Researcher: The target is a RidA family protein from Actinomycetes: MTDQILTYATAPHPYTPAVAAGDLVFVSGRLGVKDGKFVDGGAAAEAKQALDNAERELASFGLDLTHLVKATIFLADIEDLQPVNQVYMAAVPEPRPARSCVAVAELPFGGLVEIELIASRTKQG

The starting binder is this nanobody: DVQLVESGGGSVQAGGSLRLSCAASGKTDSINIVGWFRQAPGKEREGVAAGFVGGDRTYYADSVKGRFTVSLDNAENTVYLQMNSLKPEDTALYYCAAETDAEHALDPFYGYDYWGQGTQVTVSS

Modelled complex:
Amino acid sequence: MTDQILTYATAPHPYTPAVAAGDLVFVSGRLGVKDGKFVDGGAAAEAKQALDNAERELASFGLDLTHLVKATIFLADIEDLQPVNQVYMAAVPEPRPARSCVAVAELPFGGLVEIELIASRTKQG
Amino acid sequence: DVQLVESGGGSVQAGGSLRLSCAASGKTDSINIVGWFRQAPGKEREGVAAGFVGGDRTYYADSVKGRFTVSLDNAENTVYLQMNSLKPEDTALYYCAAETDAEHALDPFYGYDYWGQGTQVTVSS
């Protein structure tokens, strides 16, 4: 039997950008990449771009950052927490979602920040 | 469409070096990520290195870190894989691949749309 995953022209992504499950929309983690490049400016800039990228996915469900119920922030370095918080608080309106923020061993492509979000279609924005 | 052609494969003794080339043609300005993969006989294809064409950050598989280096020549639309300190375990058919959608780049070794034909690297003990 030929290995279906080896058809190189059509290899699928191992994830879906966003998935609705009932009232909730789960957005895959996003990196601070725009136009084939990590944005300049360190973790704060990457966090802003990651939020922008995730917001575009939410828009396909008619949602935005006011609908968030959970955010998870992965950092390459925990010392970036304060600059990332400043960007996050400027972008995510009150009432803000529940949140986890942790440092990890490393992120894909050497990214400084990855952000995953969960939104609710019934949350009052 | 994008076409990719690898070259530079060959036979070397352990400890030797080779440089692979991946020449891109067609709609090359749509390429955001280039990756190098390899497949040894009887094994699954595995990712070796991947990077954004607009940036200098490259992700390397643990088995090749410190020995392999990716570089780009944007004027020639060519990506190189410099392979140093080669081991018999590096023997494989090496492919380059390209992805045109960088906003969903959550995993360095998935989602590649375009693939080369491969170039053979054989490392003898």

Modeller: All structures and outcomes here are computed predictions rather than measurements, and real binding may differ.

Researcher: Is N32L, in the binder's CDR1 loop, good or bad for binding?

Modeller: The starting design has no reliable placement on the target, so N32 has no known partners. The mutation is predicted to be bad. Trading a polar amide for leucine leaves the placement uncertain, and the starting design remains the current lead.

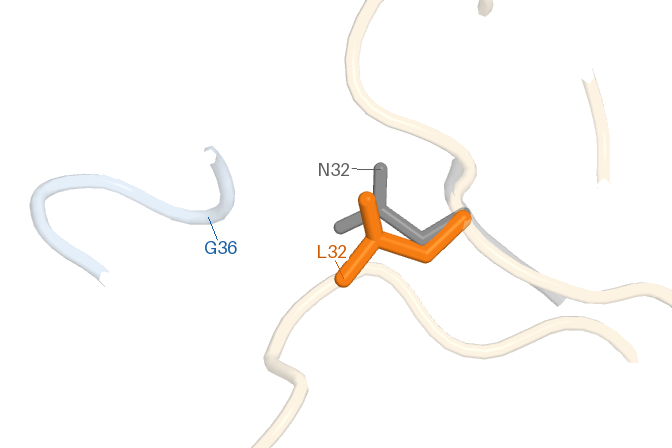
N32L near target G36, with the old binder laid onto the new pose, the old side chain gray, the new one orange and target residues blue. These views use one predicted model apiece and draw its polar contacts as dashes; the discussion ignores those that don't recur across predictions.

Researcher: Do G55I in CDR2, with D107E and Y112P in CDR3, leave affinity intact?

Modeller: No, predicted affinity drops, with no trustworthy contacts before or after. Losing glycine and adding proline both restrict the backbone, which might hinder these loops.

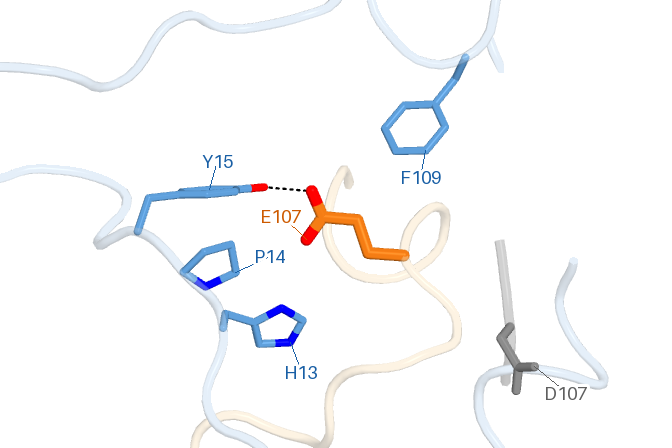
D107E near target H13, P14, Y15 and F109, with the old binder laid onto the new pose.

Researcher: Is a variant with G54L in CDR2, plus D107I and Y110F in CDR3, stronger or weaker than the current lead?

Modeller: Weaker, by prediction. All three make the loops more hydrophobic, but no dependable interface emerges to explain the result.

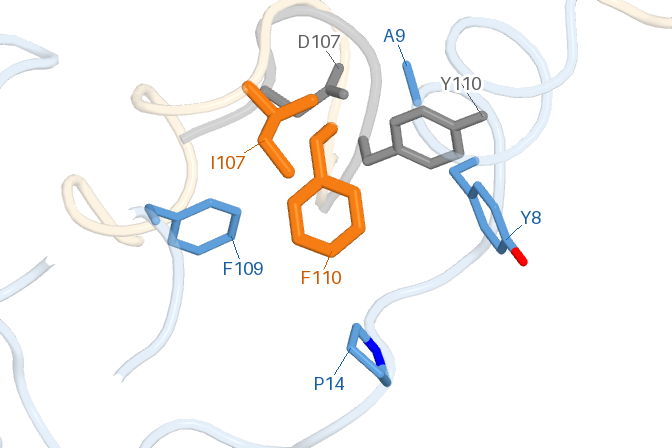
Y110F and D107I near target Y8, A9, P14 and F109, with the old binder laid onto the new pose.

Researcher: Good or bad for binding: I33M in CDR1 with L106R in CDR3?

Modeller: Bad, in the prediction. Placement stays unresolved, so the effects of the flexible methionine and the new positive charge are unclear.

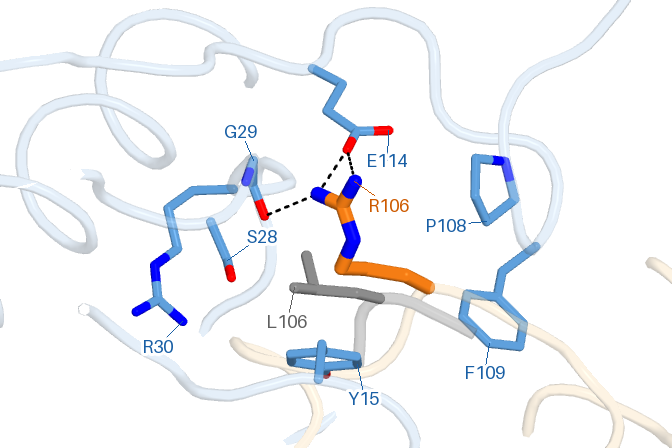
L106R near target Y15, R30, F109 and E114.

Researcher: Does L106T alone leave affinity intact?

Modeller: Yes, expected affinity is about the same. The smaller, polar threonine does not settle the binder onto the target, and it is not kept.

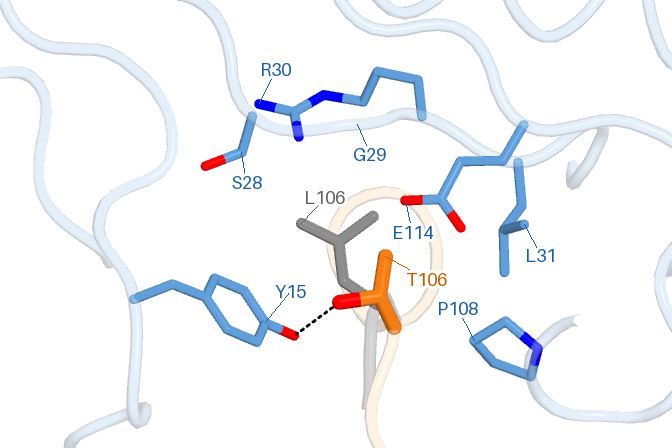
L106T near target Y15, G29, L31 and E114.

Researcher: Is the variant combining G54I in CDR2 with L106E and D113N in CDR3 stronger or weaker?

Modeller: It is predicted to be weaker. Neither design has a reliable pose, so contacts offer no explanation.

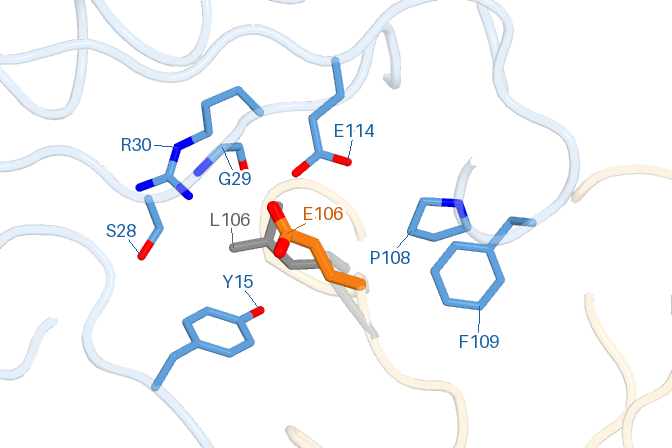
L106E near target Y15, R30 and E114.

Researcher: Are A105W, Y110F and D113Y, all in CDR3, good or bad for binding?

Modeller: Bad, as modelled. The extra aromatic bulk brings no definite interface, and the starting design is still the current lead.

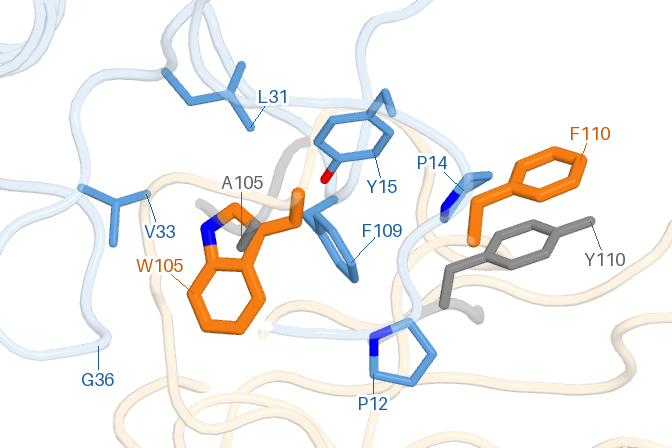
A105W and Y110F near target P14, Y15, L31 and F109.

Researcher: E99R reverses a charge at the base of CDR3, where the glutamate has no established partner. Does it leave affinity intact?

Modeller: Predicted affinity actually increases. The binder now adopts a credible pose, with R99 hydrogen bonding to target Y15. Arginine is long and donates hydrogen bonds, so it may support an arrangement that glutamate cannot. This variant becomes the current lead.

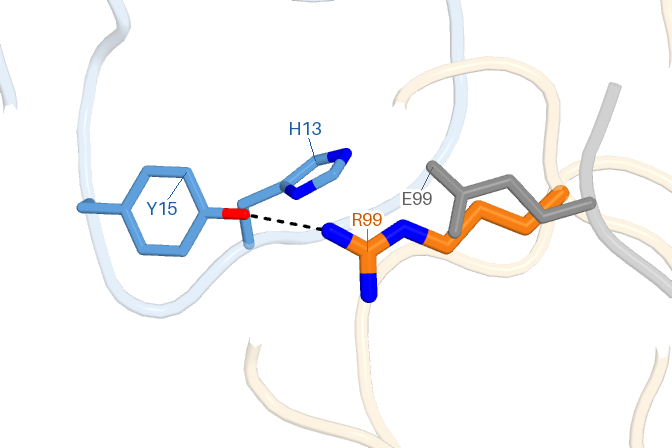
E99R near target H13 and Y15.

Researcher: In that design, E103 in CDR3 forms salt bridges with target R30 and R56, shares a backbone hydrogen bond with target L31 and rests against target N53. Is the E103D variant stronger or weaker?

Modeller: Weaker, by prediction. D103 keeps those contacts except the bridge to target R56. Aspartate has the same charge but is one carbon shorter, so it probably cannot reach both arginines. E103 stays.

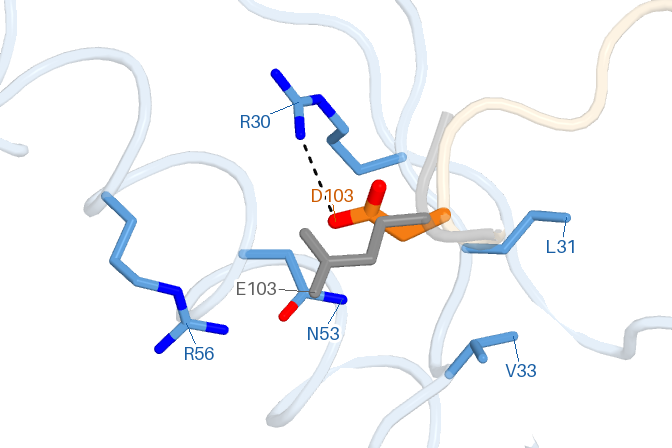
E103D near target R30, L31, N53 and R56.

Researcher: F52 in CDR2 nestles against target V33, G36, F38 and F109, while Y112 in CDR3 grazes target A11. Good or bad for binding: F52Y with Y112W?

Modeller: Very bad, in the prediction, and the pose becomes uncertain. A tyrosine hydroxyl may suit that nonpolar patch poorly, though the bulkier tryptophan could also be responsible. Neither is kept.

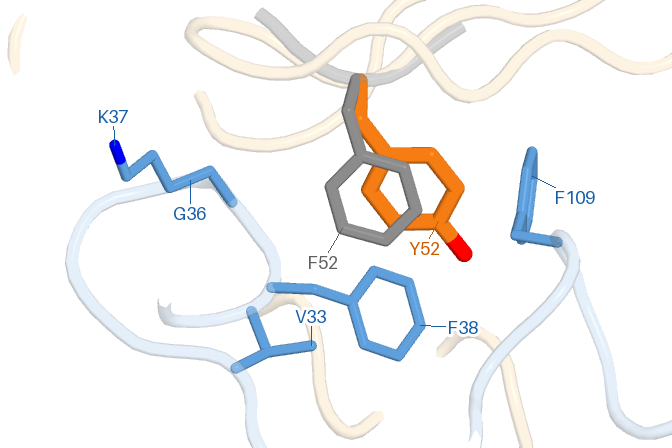
F52Y near target V33, G36, F38 and F109, with the variant laid onto the earlier pose.

Researcher: Binder E103 bridges target R30 and R56, and binder D113 hydrogen bonds to target T10. Do E103Y and D113T leave affinity intact?

Modeller: No, computed affinity drops sharply, and the binder loses its defined placement. Tyrosine cannot form those salt bridges, a likely cause given the E103D result, although D113T may contribute.

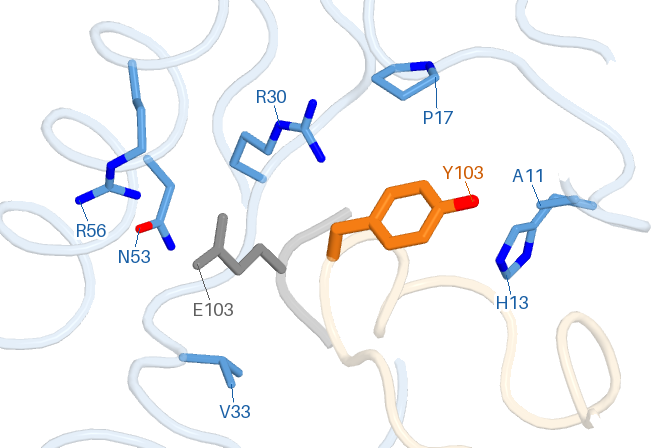
E103Y near target R30, N53 and R56.

Researcher: I33 in CDR1 lies against target F109. R57 in CDR2 contacts target F38 and F109, forms a salt bridge with target E46 and hydrogen bonds to the target backbone at F109 and G110. Is the variant with I33D and R57H stronger or weaker?

Modeller: Far weaker, as modelled, with no reliable pose. Aspartate would put a charge beside an aromatic ring, while histidine is shorter than arginine and mostly neutral. Either could disrupt this patch, and the current lead still carries only E99R.

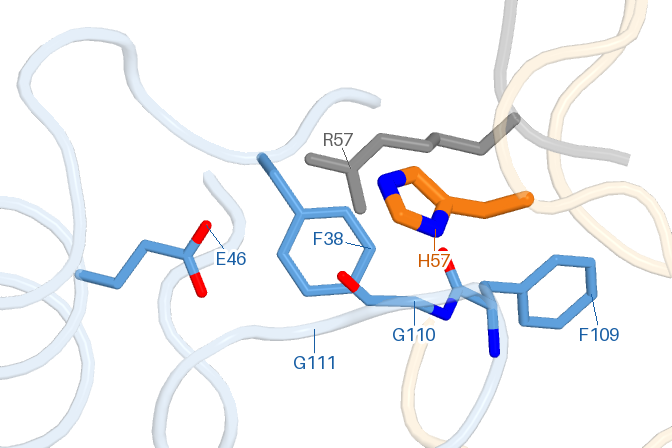
R57H near target F38, E46, F109 and G110, with the variant laid onto the earlier pose.

Researcher: N32 in CDR1 sits against target G36 and hydrogen bonds to its backbone, Y59 in CDR2 leans on target F109, and D113 in CDR3 hydrogen bonds to target T10. Good or bad for binding: N32K, Y59S and D113N together?

Modeller: Very good, by prediction, and this becomes the current lead. S59 still contacts target F109 and now hydrogen bonds to its backbone. K32 only brushes target G36, as N113 does target A11.

The pose shifts too. Binder H104 gains a backbone hydrogen bond to target Y15, and framework K65 gains a salt bridge with target E106, although framework D62 brings a like charge near that glutamate. Binder G54 loses its backbone hydrogen bond with target G36, and binder R57 loses those to target F109 and G110. The small serine may let the binder settle differently around target F109, but no single mutation can be credited.

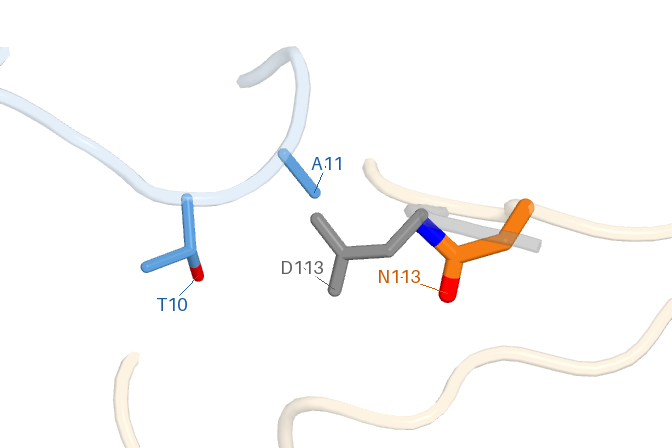
D113N near target T10 and A11.

Researcher: G54 in CDR2 now lightly touches target G36 and K37, and N113 in CDR3 skims target A11. Do G54A and the reversion N113D leave affinity intact?

Modeller: Expected affinity actually increases, and both are carried forward. A54 sits against target K37, D113 still only skims target A11, and binder R57 gains packing against target F109. The added methyl may fill a small gap, though the restored charge could also matter. Leucine and isoleucine at 54 appeared only in poorly placed variants with other mutations, so they set no clear size limit.

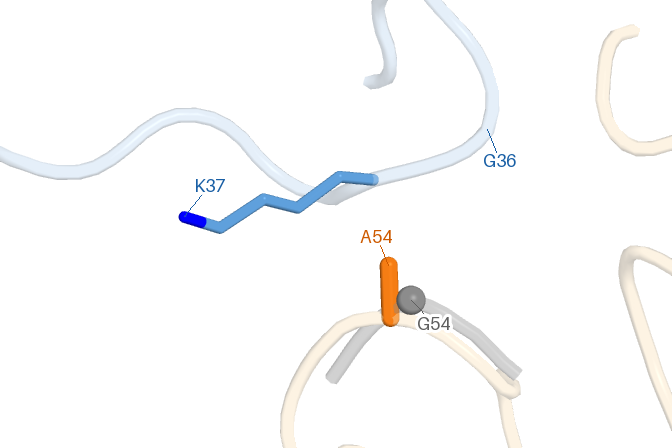
G54A near target G36 and K37.

Researcher: In the current lead, R99 makes only glancing contact with target H13. Is the R99I variant stronger or weaker?

Modeller: Far weaker, in the prediction. I99 has no persistent target contact. Binder A50, R57 and S59 all lose their packing against target F109, although R57 regains a hydrogen bond to the target G110 backbone. The slight direct contact of R99 does not explain so large a loss. Arginine may help hold the loops in place in a way that neither glutamate nor isoleucine does, and it stays.

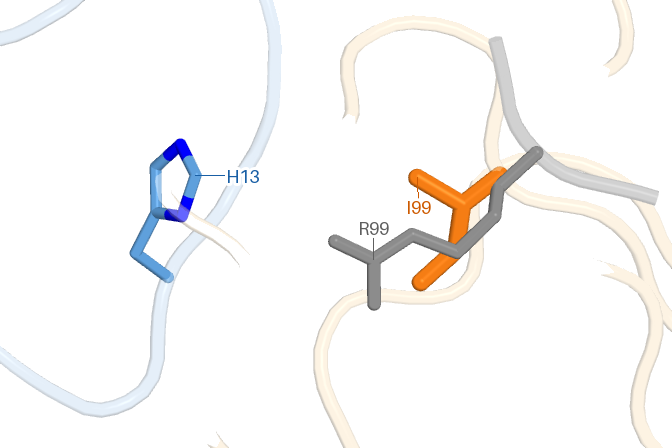
R99I near target H13.

Researcher: Binder S59 touches target F109 and hydrogen bonds to its backbone. In CDR3, A105 also meets that phenylalanine, and G111 shares a backbone hydrogen bond with target P12. Good or bad for binding: S59V, A105D and G111M?

Modeller: Very bad, as computed, and the pose is no longer dependable. Valine removes a hydroxyl, aspartate brings charge to a nonpolar contact, and methionine restricts a backbone that may need glycine's freedom. Any of these could be responsible, and none is kept.

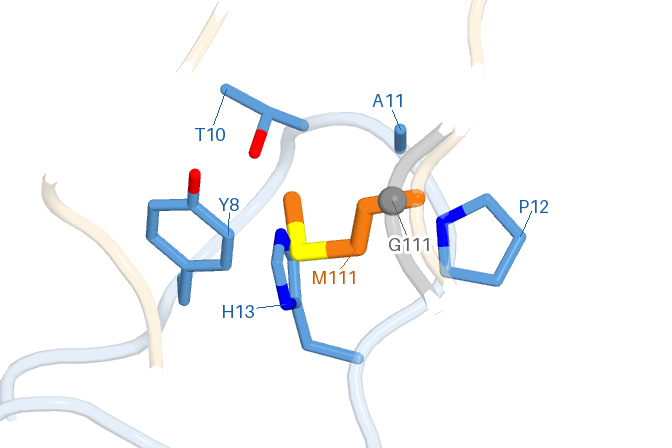
Binder G111M near target A11, P12 and H13, with the variant laid onto the earlier pose.

Researcher: Binder F52 still spans target V33, G36, F38 and F109. Does F52L alone leave affinity intact?

Modeller: No, predicted affinity drops steeply. L52 reaches target F38 and F109 but loses V33 and G36, and a new hydrogen bond from binder R57 to the target G110 backbone does not compensate. The patch seems to need a broad nonpolar ring, which would also fit the result for the variant containing F52Y.

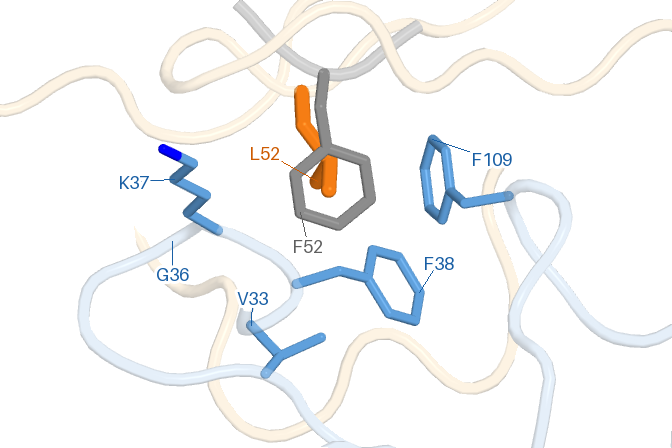
F52L near target V33, G36, F38 and F109.

Researcher: Which design is best overall?

Modeller: The one carrying N32K, G54A, Y59S and E99R, with position 113 back to aspartate. It has a confidently modelled interface and is predicted to bind far better than the start: DVQLVESGGGSVQAGGSLRLSCAASGKTDSIKIVGWFRQAPGKEREGVAAGFVAGDRTSYADSVKGRFTVSLDNAENTVYLQMNSLKPEDTALYYCAARTDAEHALDPFYGYDYWGQGTQVTVSS

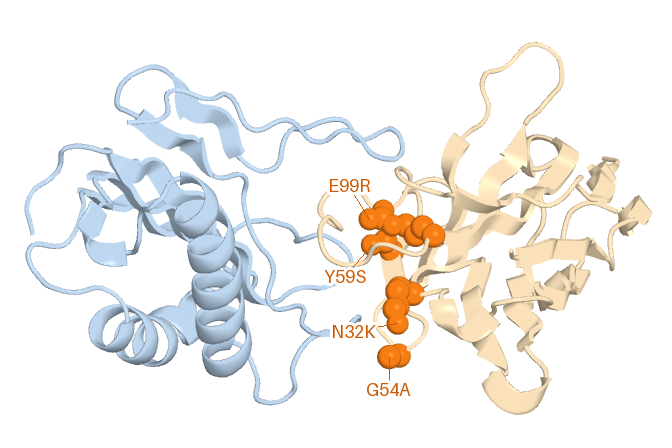
The whole final complex, with the target pale blue, the binder pale orange and the side chains that differ from the start as orange spheres.

Researcher: What does this target want from a binder?

Modeller: The predictions favor a largely nonpolar cradle around target F109, formed by binder I33, A50, F52, R57, S59, A105 and P108. Phenylalanine at 52 has the clearest support, while the small polar S59 and the nearby A54 come from combined changes.

They also favor long charged side chains around that cradle: binder E103 for target R30 and R56, binder R57 for target E46, and binder K65 for target E106. Arginine is preferred at binder position 99, probably for an indirect role.

CDR3 covers the target loop from P12 to P17 using H104, L106, D107, Y110 and the G111 backbone, with L106 also reaching target G29, L31 and E114. No variant isolates their contributions in this pose.

The predictions argue against shortening binder E103, shrinking F52 or making position 99 hydrophobic. Less directly, they discourage removing the charge at 103 or placing acidic side chains at binder positions 33 and 105, beside the ring of target F109.